The binder covers a broad surface of its target, a class I SAM-dependent methyltransferase from Actinomycetes, reaching across several β-strands and onto nearby helices and loops. It is a 66-residue minibinder, and each variant of it is compared with the running best, initially the starting design. All structures and changes in binding described here come from computation, and none has been checked by measurement.

Target sequence: MFSDDDAAALYDVLRRARRRADVEWVEGTAATAQWNAEFDVATMTSHAFQCLVTDAELRASLRAIRAALRPGGRFAFETRHPQARAWEDWNPSNVTEVTDAGGRPLHVWHEISGVDGEVVTFHGTTADPDGTPLRVDRTSLRFLDEATLDGFLTEADFEVEARYGDWARGPVTGRSREIITIAGRR

Starting design: VKEKELELEPILYFARLSDDVDDDDIWDIIEEFMKEPNENVIYILDDEEYYVSVSSDFSINFRVKE

Predicted starting complex, target first:
Amino acid sequence: MFSDDDAAALYDVLRRARRRADVEWVEGTAATAQWNAEFDVATMTSHAFQCLVTDAELRASLRAIRAALRPGGRFAFETRHPQARAWEDWNPSNVTEVTDAGGRPLHVWHEISGVDGEVVTFHGTTADPDGTPLRVDRTSLRFLDEATLDGFLTEADFEVEARYGDWARGPVTGRSREIITIAGRR
Amino acid sequence: VKEKELELEPILYFARLSDDVDDDDIWDIIEEFMKEPNENVIYILDDEEYYVSVSSDFSINFRVKE
Repeated sequence: MFSDDDAAALYDVLRRARRRADVEWVEGTAATAQWNAEFDVATMTSHAFQCLVTDAELRASLRAIRAALRPGGRFAFETRHPQARAWEDWNPSNVTEVTDAGGRPLHVWHEISGVDGEVVTFHGTTADPDGTPLRVDRTSLRFLDEATLDGFLTEADFEVEARYGDWARGPVTGRSREIITIAGRR
Repeated sequence: VKEKELELEPILYFARLSDDVDDDDIWDIIEEFMKEPNENVIYILDDEEYYVSVSSDFSINFRVKE
């Protein structure tokens, strides 16, 4: 049972998931997932799959997810389709306001520092509301097309059971910005 | 202001379903969980563990690797 004293954002996500009495959600990471064939569903939200930059990271994570799922269990996630070139919208003219743990308003913006194949490297600047920078972070995300994604999934003994380009269950087209994948553990 | 290199890892969510959950309901369960409203997320500077869910264009649930 998660405490109401926990962080507001995680609390809100878990409260929404707990509205279904027939579903019990548990949080983890690939490094902490020590379960064996225990779950029916695994998921990543908010394009988190794209944090897996190297082939080794991708393979290790998929192996851990598969191990935690029972046979016939499902892994669902969304990624950005590389054709949409979403990183071109990540620039200093697109400033986002966020709130820290103490309720402090902060401004965040991004700048692309490089594109190398499927891997986009960028800087994220966090600043106070009057524009004074507080930190600059450098990180990378990986953007996989359907064929490459399916290759990793198949290698990890998943079968793609459904693939959509939006949350209305439309197909992936040449205009899709998203790839939504539901893969079954074999 | 010094630049920090961040190595990220995704946050995973796992579910147990009751035996009477219909296979037809699984998509709705997944969609409801994954299709979240845009929300401000707690950003913890000192621990380097944070979520940023600020828009559909740049929304990532992650942890910083040690």

## Lys4 and Phe33

What happens when p.Lys4Arg is combined with p.Phe33Leu? The binder's Lys4 lies near the target's like-charged Arg135 and forms backbone hydrogen bonds with Val136 and Arg138. Its helical Phe33 rests on target Val13, Ala17, Trp25, Thr43 and Thr45.

Predicted binding is weaker. Arg4 behaves much as lysine did, while Leu33 no longer reaches Val13. The smaller side chain may underfill this patch, though the two replacements cannot be separated.

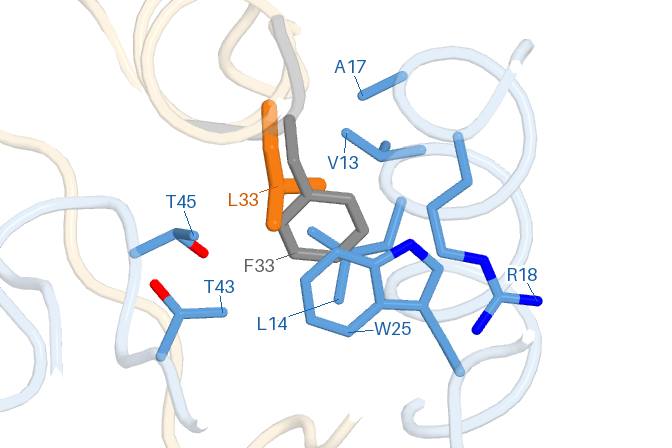
The p.Phe33Leu replacement near Val13, Ala17 and Trp25, with the old side chain gray, the new one orange and target residues blue. The close-ups each come from a single predicted structure, whose polar contacts are dashed; the text counts only contacts that most of the models share.

## Ile29

The binder's helical Ile29 lies against target Arg20 and Val23. How does an aromatic ring fare here, with p.Ile29Phe?

The calculation disfavors it. Phe29 keeps both neighbors and adds target Trp25, but binder Tyr13 loses touch with target Thr45. The extra bulk may disturb nearby packing.

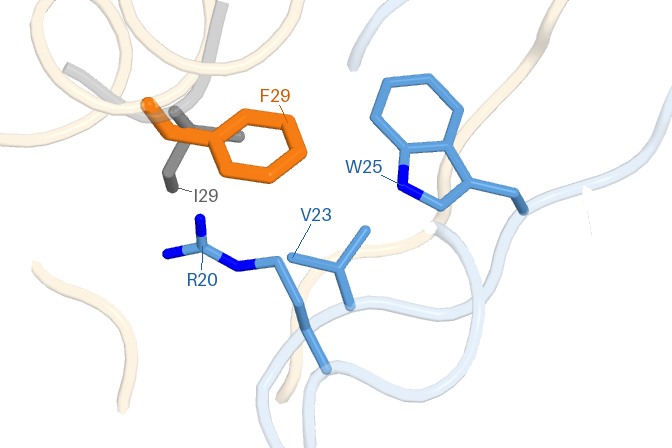
Position 29 with p.Ile29Phe, beside target Arg20, Val23 and Trp25.

## Lys4 and Glu39

Binder Lys4 sits near the target's positive Arg135, and binder Glu39 pairs with target Arg16 while lying near the negative Asp12. What do p.Lys4Phe and p.Glu39Lys do together?

Predicted binding is about the same, so the running best stays. Phe4 leans on Arg135 and preserves the backbone bonds, while Lys39 only grazes target Asp6 and Ala9. Relief from like charges may offset the lost salt bridge.

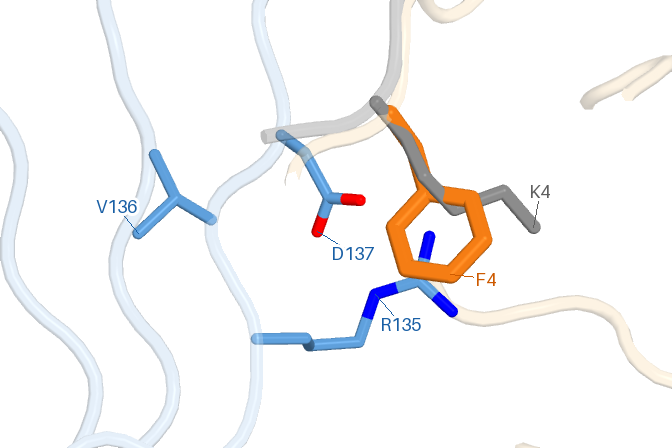
The p.Lys4Phe replacement alongside target Arg135, Val136 and Asp137.

## Glu5

In the binder's opening loop, Glu5 lies against target Arg138 and forms a salt bridge with it. Does shortening it with p.Glu5Asp matter?

The calculation sees little difference, and the replacement is not kept. Asp5 gives up the packing but retains the salt bridge, suggesting that charge counts for more than length here.

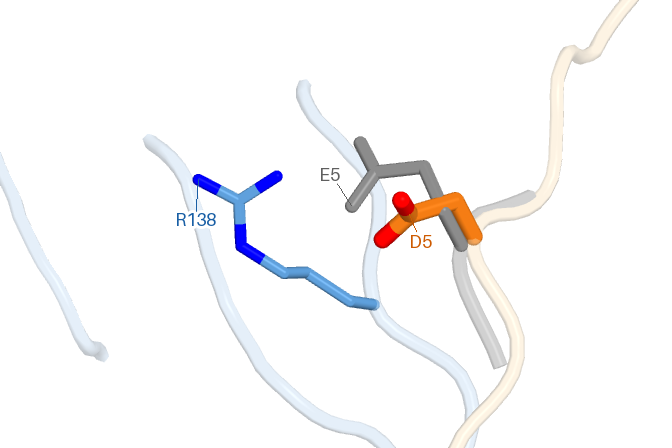
Target Arg138 and the p.Glu5Asp replacement.

## Trp27 and Glu32

On the binder's helix, Trp27 spreads over target Tyr164, Trp167, Arg169, Ile180 and Ile182, while Glu32 just brushes target Arg20. What follows from p.Trp27Glu with p.Glu32Asp?

This variant is predicted to bind better and becomes the running best. Glu27 hydrogen-bonds to Tyr164, forms a salt bridge with Arg169 and still touches Ile182, while Asp32 has no lasting contact. Binder Ile30 also gains Trp167, and binder Glu31 pairs with Arg169. Polar partners may suit this patch more than a large ring does, although this variant alone cannot assign the credit.

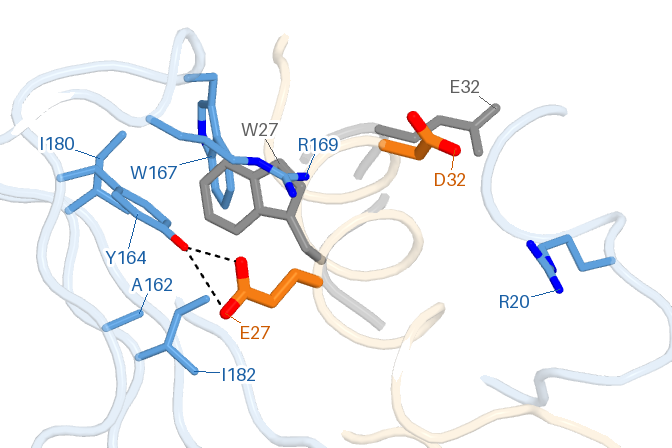
The p.Trp27Glu and p.Glu32Asp replacements, with target residues including Arg20, Tyr164, Trp167 and Arg169.

## The charge at position 27

The binder's Glu27 now engages target Tyr164, Arg169 and Ile182. What does reversing its charge with p.Glu27Lys do?

The variant is inferior by the score. Lys27 only skims these residues, with neither the hydrogen bond nor the salt bridge. A positive side chain is probably a poor neighbor for Arg169.

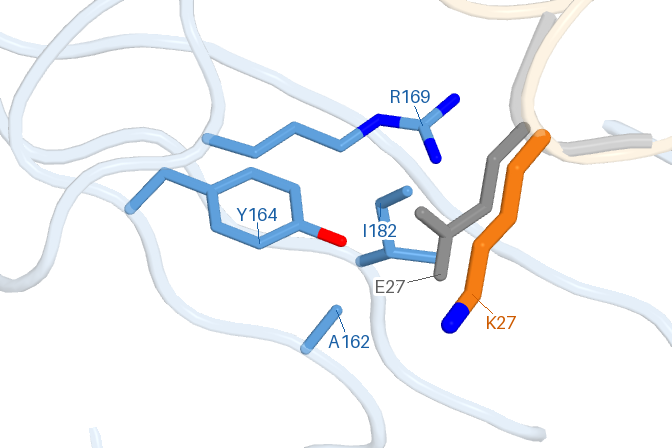
The p.Glu27Lys replacement near target Ala162, Tyr164, Arg169 and Ile182.

## A ring at position 27

What if p.Glu27Trp returns the original ring to the binder, in place of the acid that bonds with target Tyr164 and Arg169, while Asp32 stays?

Predicted binding weakens. Trp27 recovers its broad packing but lacks the polar bonds, and binder Ile30 loses target Trp167. Because only position 27 changes, this supports Glu27 as a source of the earlier gain.

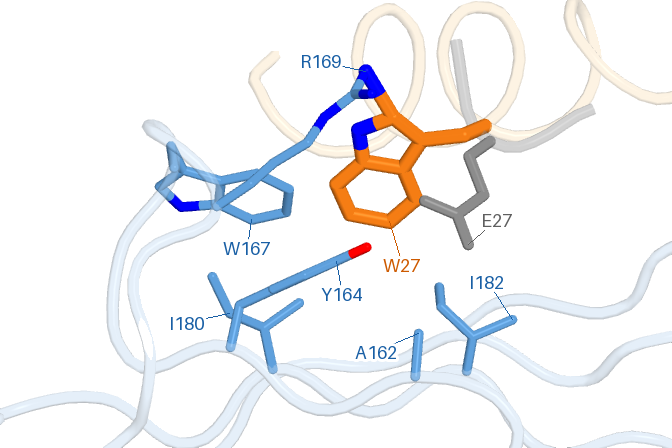
The p.Glu27Trp replacement among target Tyr164, Trp167, Arg169, Ile180 and Ile182.

## Phe14

Phe14, in the binder's first strand, pairs its backbone with target Val26 and sets its ring among target residues including Trp35, Phe39, Ala42 and Ala68. How does the smaller hydrophobic side chain of p.Phe14Leu compare?

It is predicted to bind far worse. The calculation finds no reliable placement for the binder, so new contacts cannot be read. Leucine probably cannot fill this aromatic-lined pocket as the ring does.

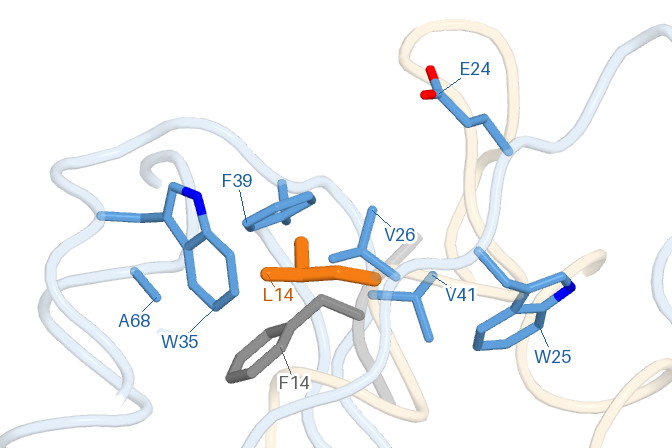
The p.Phe14Leu variant laid onto the earlier design's pose, near target Val26, Trp35, Phe39 and Ala68.

## Pro10 and Ile30

Binder Pro10 nestles against target Met44, Ala48 and Leu52, and binder Ile30 against target Val41, Ala76, Trp167 and Ile182. What is the effect of p.Pro10Ile with p.Ile30Ser?

The pair is strongly disfavored by the calculation, and how the binder would sit is uncertain. Isoleucine lacks proline's compact, rigid shape, and serine offers little to a hydrophobic patch. Either replacement, or both, could be responsible.

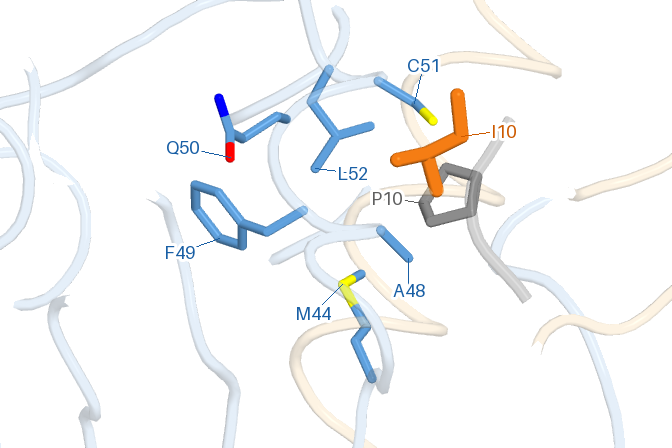
The p.Pro10Ile replacement, with the variant laid onto the earlier pose beside target Met44, Ala48 and Leu52.

## A charge at position 29

How does p.Ile29Lys affect the spot where the binder's isoleucine meets target Arg20 and Val23?

Predicted binding is weaker. Lys29 touches only Val23, and binder Arg16 loses its bonds to target Glu24 and Glu38. Repulsion from Arg20 may contribute. Since phenylalanine is also disfavored, the site seems to prefer a moderately sized aliphatic residue.

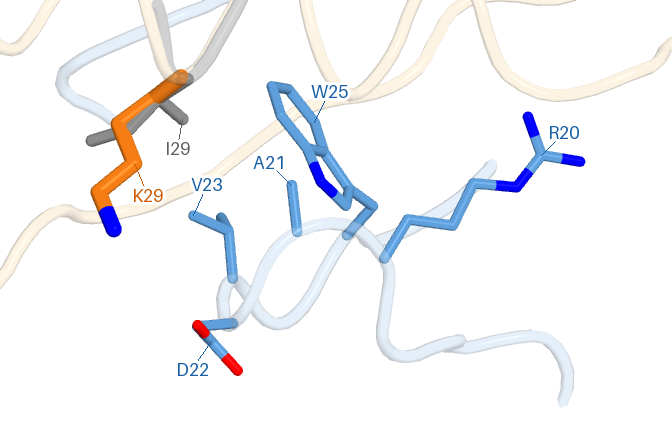
Position 29 with p.Ile29Lys, near target Arg20, Val23 and Trp25.

## Ala15 and Ile42

The binder's Ala15 touches target Trp25 and forms backbone bonds with Asp40 and Val41, while its Ile42 hardly reaches target Phe2. What comes of p.Ala15Arg with p.Ile42Asn?

By the score, this variant is much inferior. Arg15 keeps alanine's contacts and Asn42 has no steady partner, but the binder shifts and its Glu27 parts from target Tyr164. The local contacts do not explain the size of the drop. Crowding by arginine or destabilization of the binder's second strand by asparagine is possible.

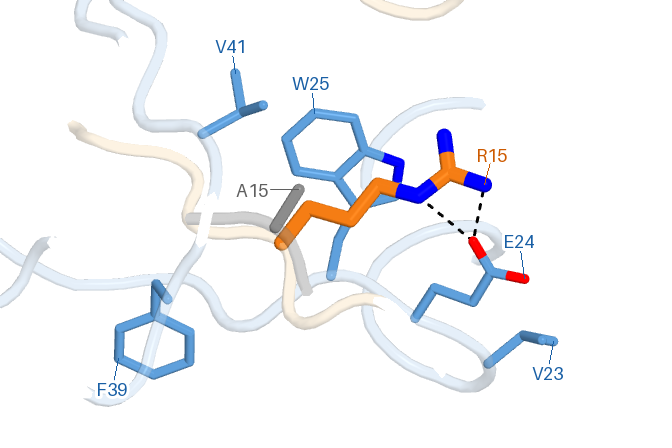
The p.Ala15Arg replacement beside target Trp25, Phe39 and Val41.

## Leu17

Leu17 ends the binder's first strand, resting on target Val23 and Asp40 and hydrogen-bonding to Asp40 through its backbone. With that acid nearby, what does p.Leu17Lys do?

Predicted binding is far weaker. Lys17 retains the backbone bond but loses the packing and forms no salt bridge. The binder moves, and its Glu27 loses the hydrogen bond to target Tyr164. Leucine's nonpolar bulk likely helps seat the strand.

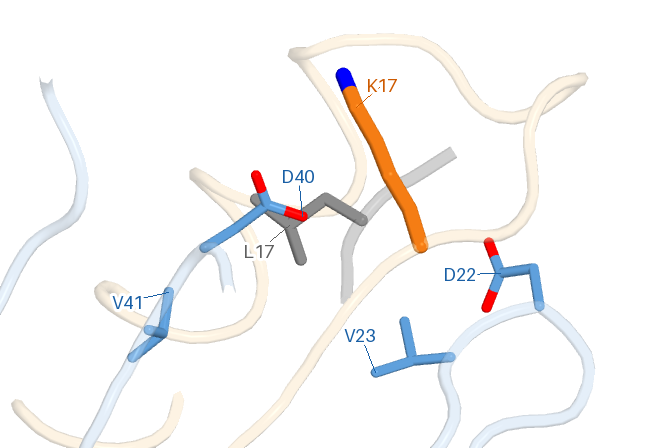
The p.Leu17Lys replacement near target Asp22, Val23, Asp40 and Val41.

## Asp46 and Phe58

Binder Asp46 touches target Met1 from a loop, and binder Phe58, in the fourth strand, meets target Trp90, His110 and Phe122. How does the design respond to p.Asp46Gly with p.Phe58Met?

The calculation disfavors it heavily. The binder repositions, and neither new residue holds a steady contact. Losing a ring from an aromatic cluster is a plausible cause, but glycine may also loosen the loop.

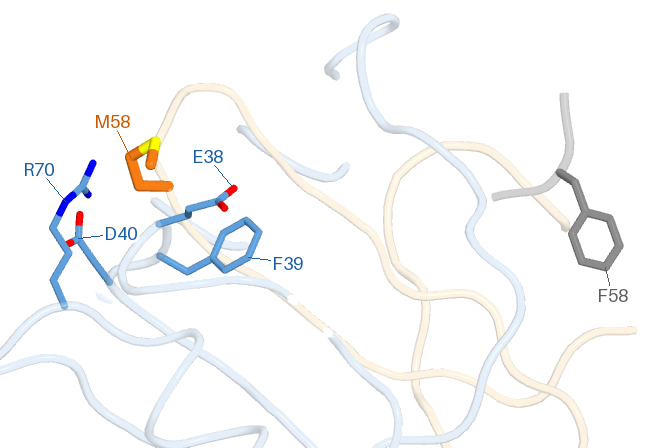
The p.Phe58Met replacement, with the old binder laid onto the new pose and target Glu38, Phe39, Asp40 and Arg70 drawn.

## Pro37 and Tyr51

Neither Pro37, in a binder loop, nor Tyr51, in its third strand, steadily touches the target in the running best. What do p.Pro37Met and p.Tyr51Lys change?

The variant is roughly level by the score and is not carried forward. Met37 reaches target Val13, Leu14, Ala17 and Thr45, while Lys51 skims target Phe2 and Leu10. Binder Ile30 and Met34 lose target Trp167 and Glu78, respectively, so gains and losses may cancel.

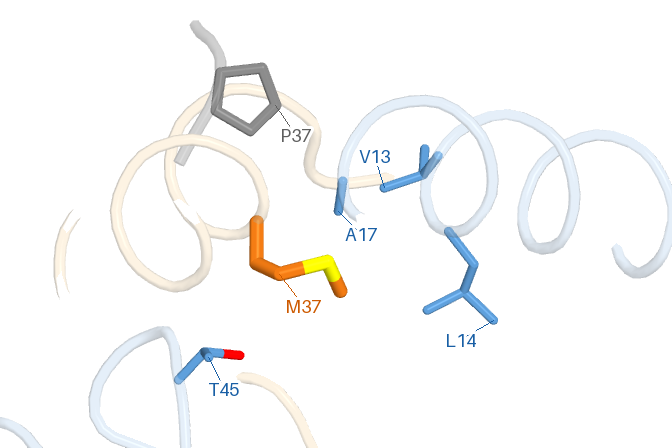
The p.Pro37Met replacement near target Val13, Leu14, Ala17 and Thr45, with the old binder laid onto the new pose.

## Val41

The binder's Val41, in its second strand, has no persistent target contact. Does the added carbon of p.Val41Ile make a difference?

Predicted binding is stronger, and this variant becomes the running best. Ile41 reaches target Ala48 and Cys51, and elsewhere binder Asp25 pairs with target Arg20. Isoleucine probably closes a small hydrophobic gap while keeping the β-branched shape that suits a strand.

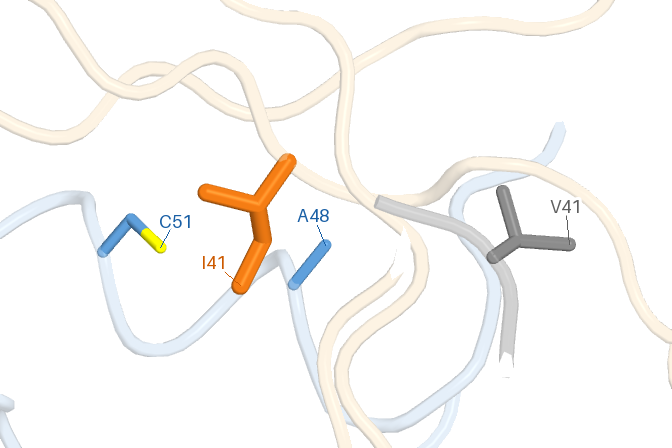
Target Ala48 and Cys51 beside p.Val41Ile, with the old binder laid onto the new pose.

## Glu5 and Asn40

Binder Glu5 forms a salt bridge with target Arg138, and binder Asn40 lies against target Ser46. What results from p.Glu5Asp together with p.Asn40Thr?

The variant is predicted to bind worse. The binder shifts, leaving Asp5 in only faint contact with Arg138, and Thr40 with target Ser46 and Arg80. The earlier neutral result for p.Glu5Asp casts suspicion on position 40, but it comes from a different background, so the cause remains open.

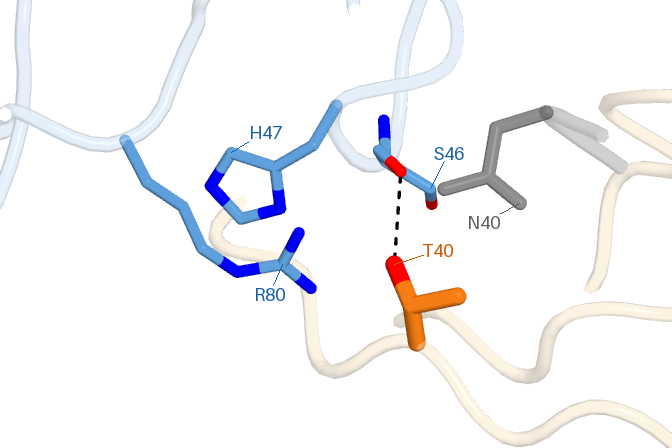
The p.Asn40Thr replacement near target Ser46, His47 and Arg80, with the old binder laid onto the new pose.

## What the target asks of a binder

The overall best design carries p.Trp27Glu, p.Glu32Asp and p.Val41Ile. It is predicted to bind far better than the starting design, with a confidently modelled interface.

Final design: VKEKELELEPILYFARLSDDVDDDDIEDIIEDFMKEPNENIIYILDDEEYYVSVSSDFSINFRVKE

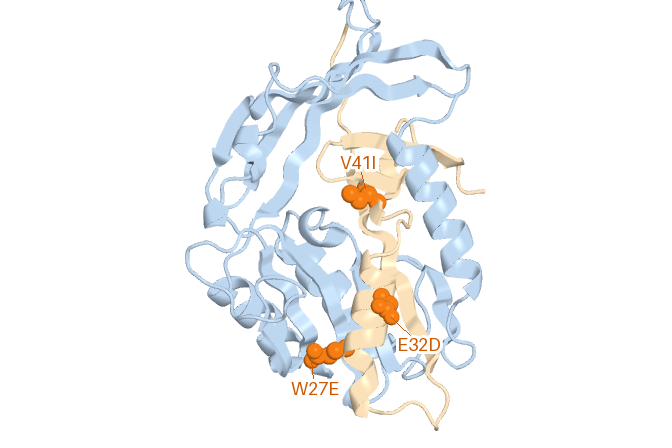
The whole final complex, with the target pale blue, the binder pale orange and side chains that differ from the start as orange spheres.

The predictions favor a binder whose first strand pairs with the target's backbone and carries well-fitted nonpolar side chains. The clearest cases are the ring of binder Phe14, beside target Trp35 and Phe39, and binder Leu17, against target Val23. On the binder's helix, they favor glutamate at 27, facing target Tyr164 and Arg169, and isoleucine at 29. Isoleucine at binder position 41 supplies the reach to target Ala48 and Cys51.

Evidence from paired replacements is less direct, but it supports keeping the binder's compact Pro10, small Ala15, hydrophobic Ile30, and aromatic Phe33 and Phe58. Position 4, which holds on mainly through its backbone, seems more tolerant.

The calculation disfavors leucine at binder position 14, lysine at 17, 27 or 29, and extra aromatic bulk at 27 or 29. Against this target, it tends to reward a side chain that matches its neighbors in size and charge over one that merely touches more of them.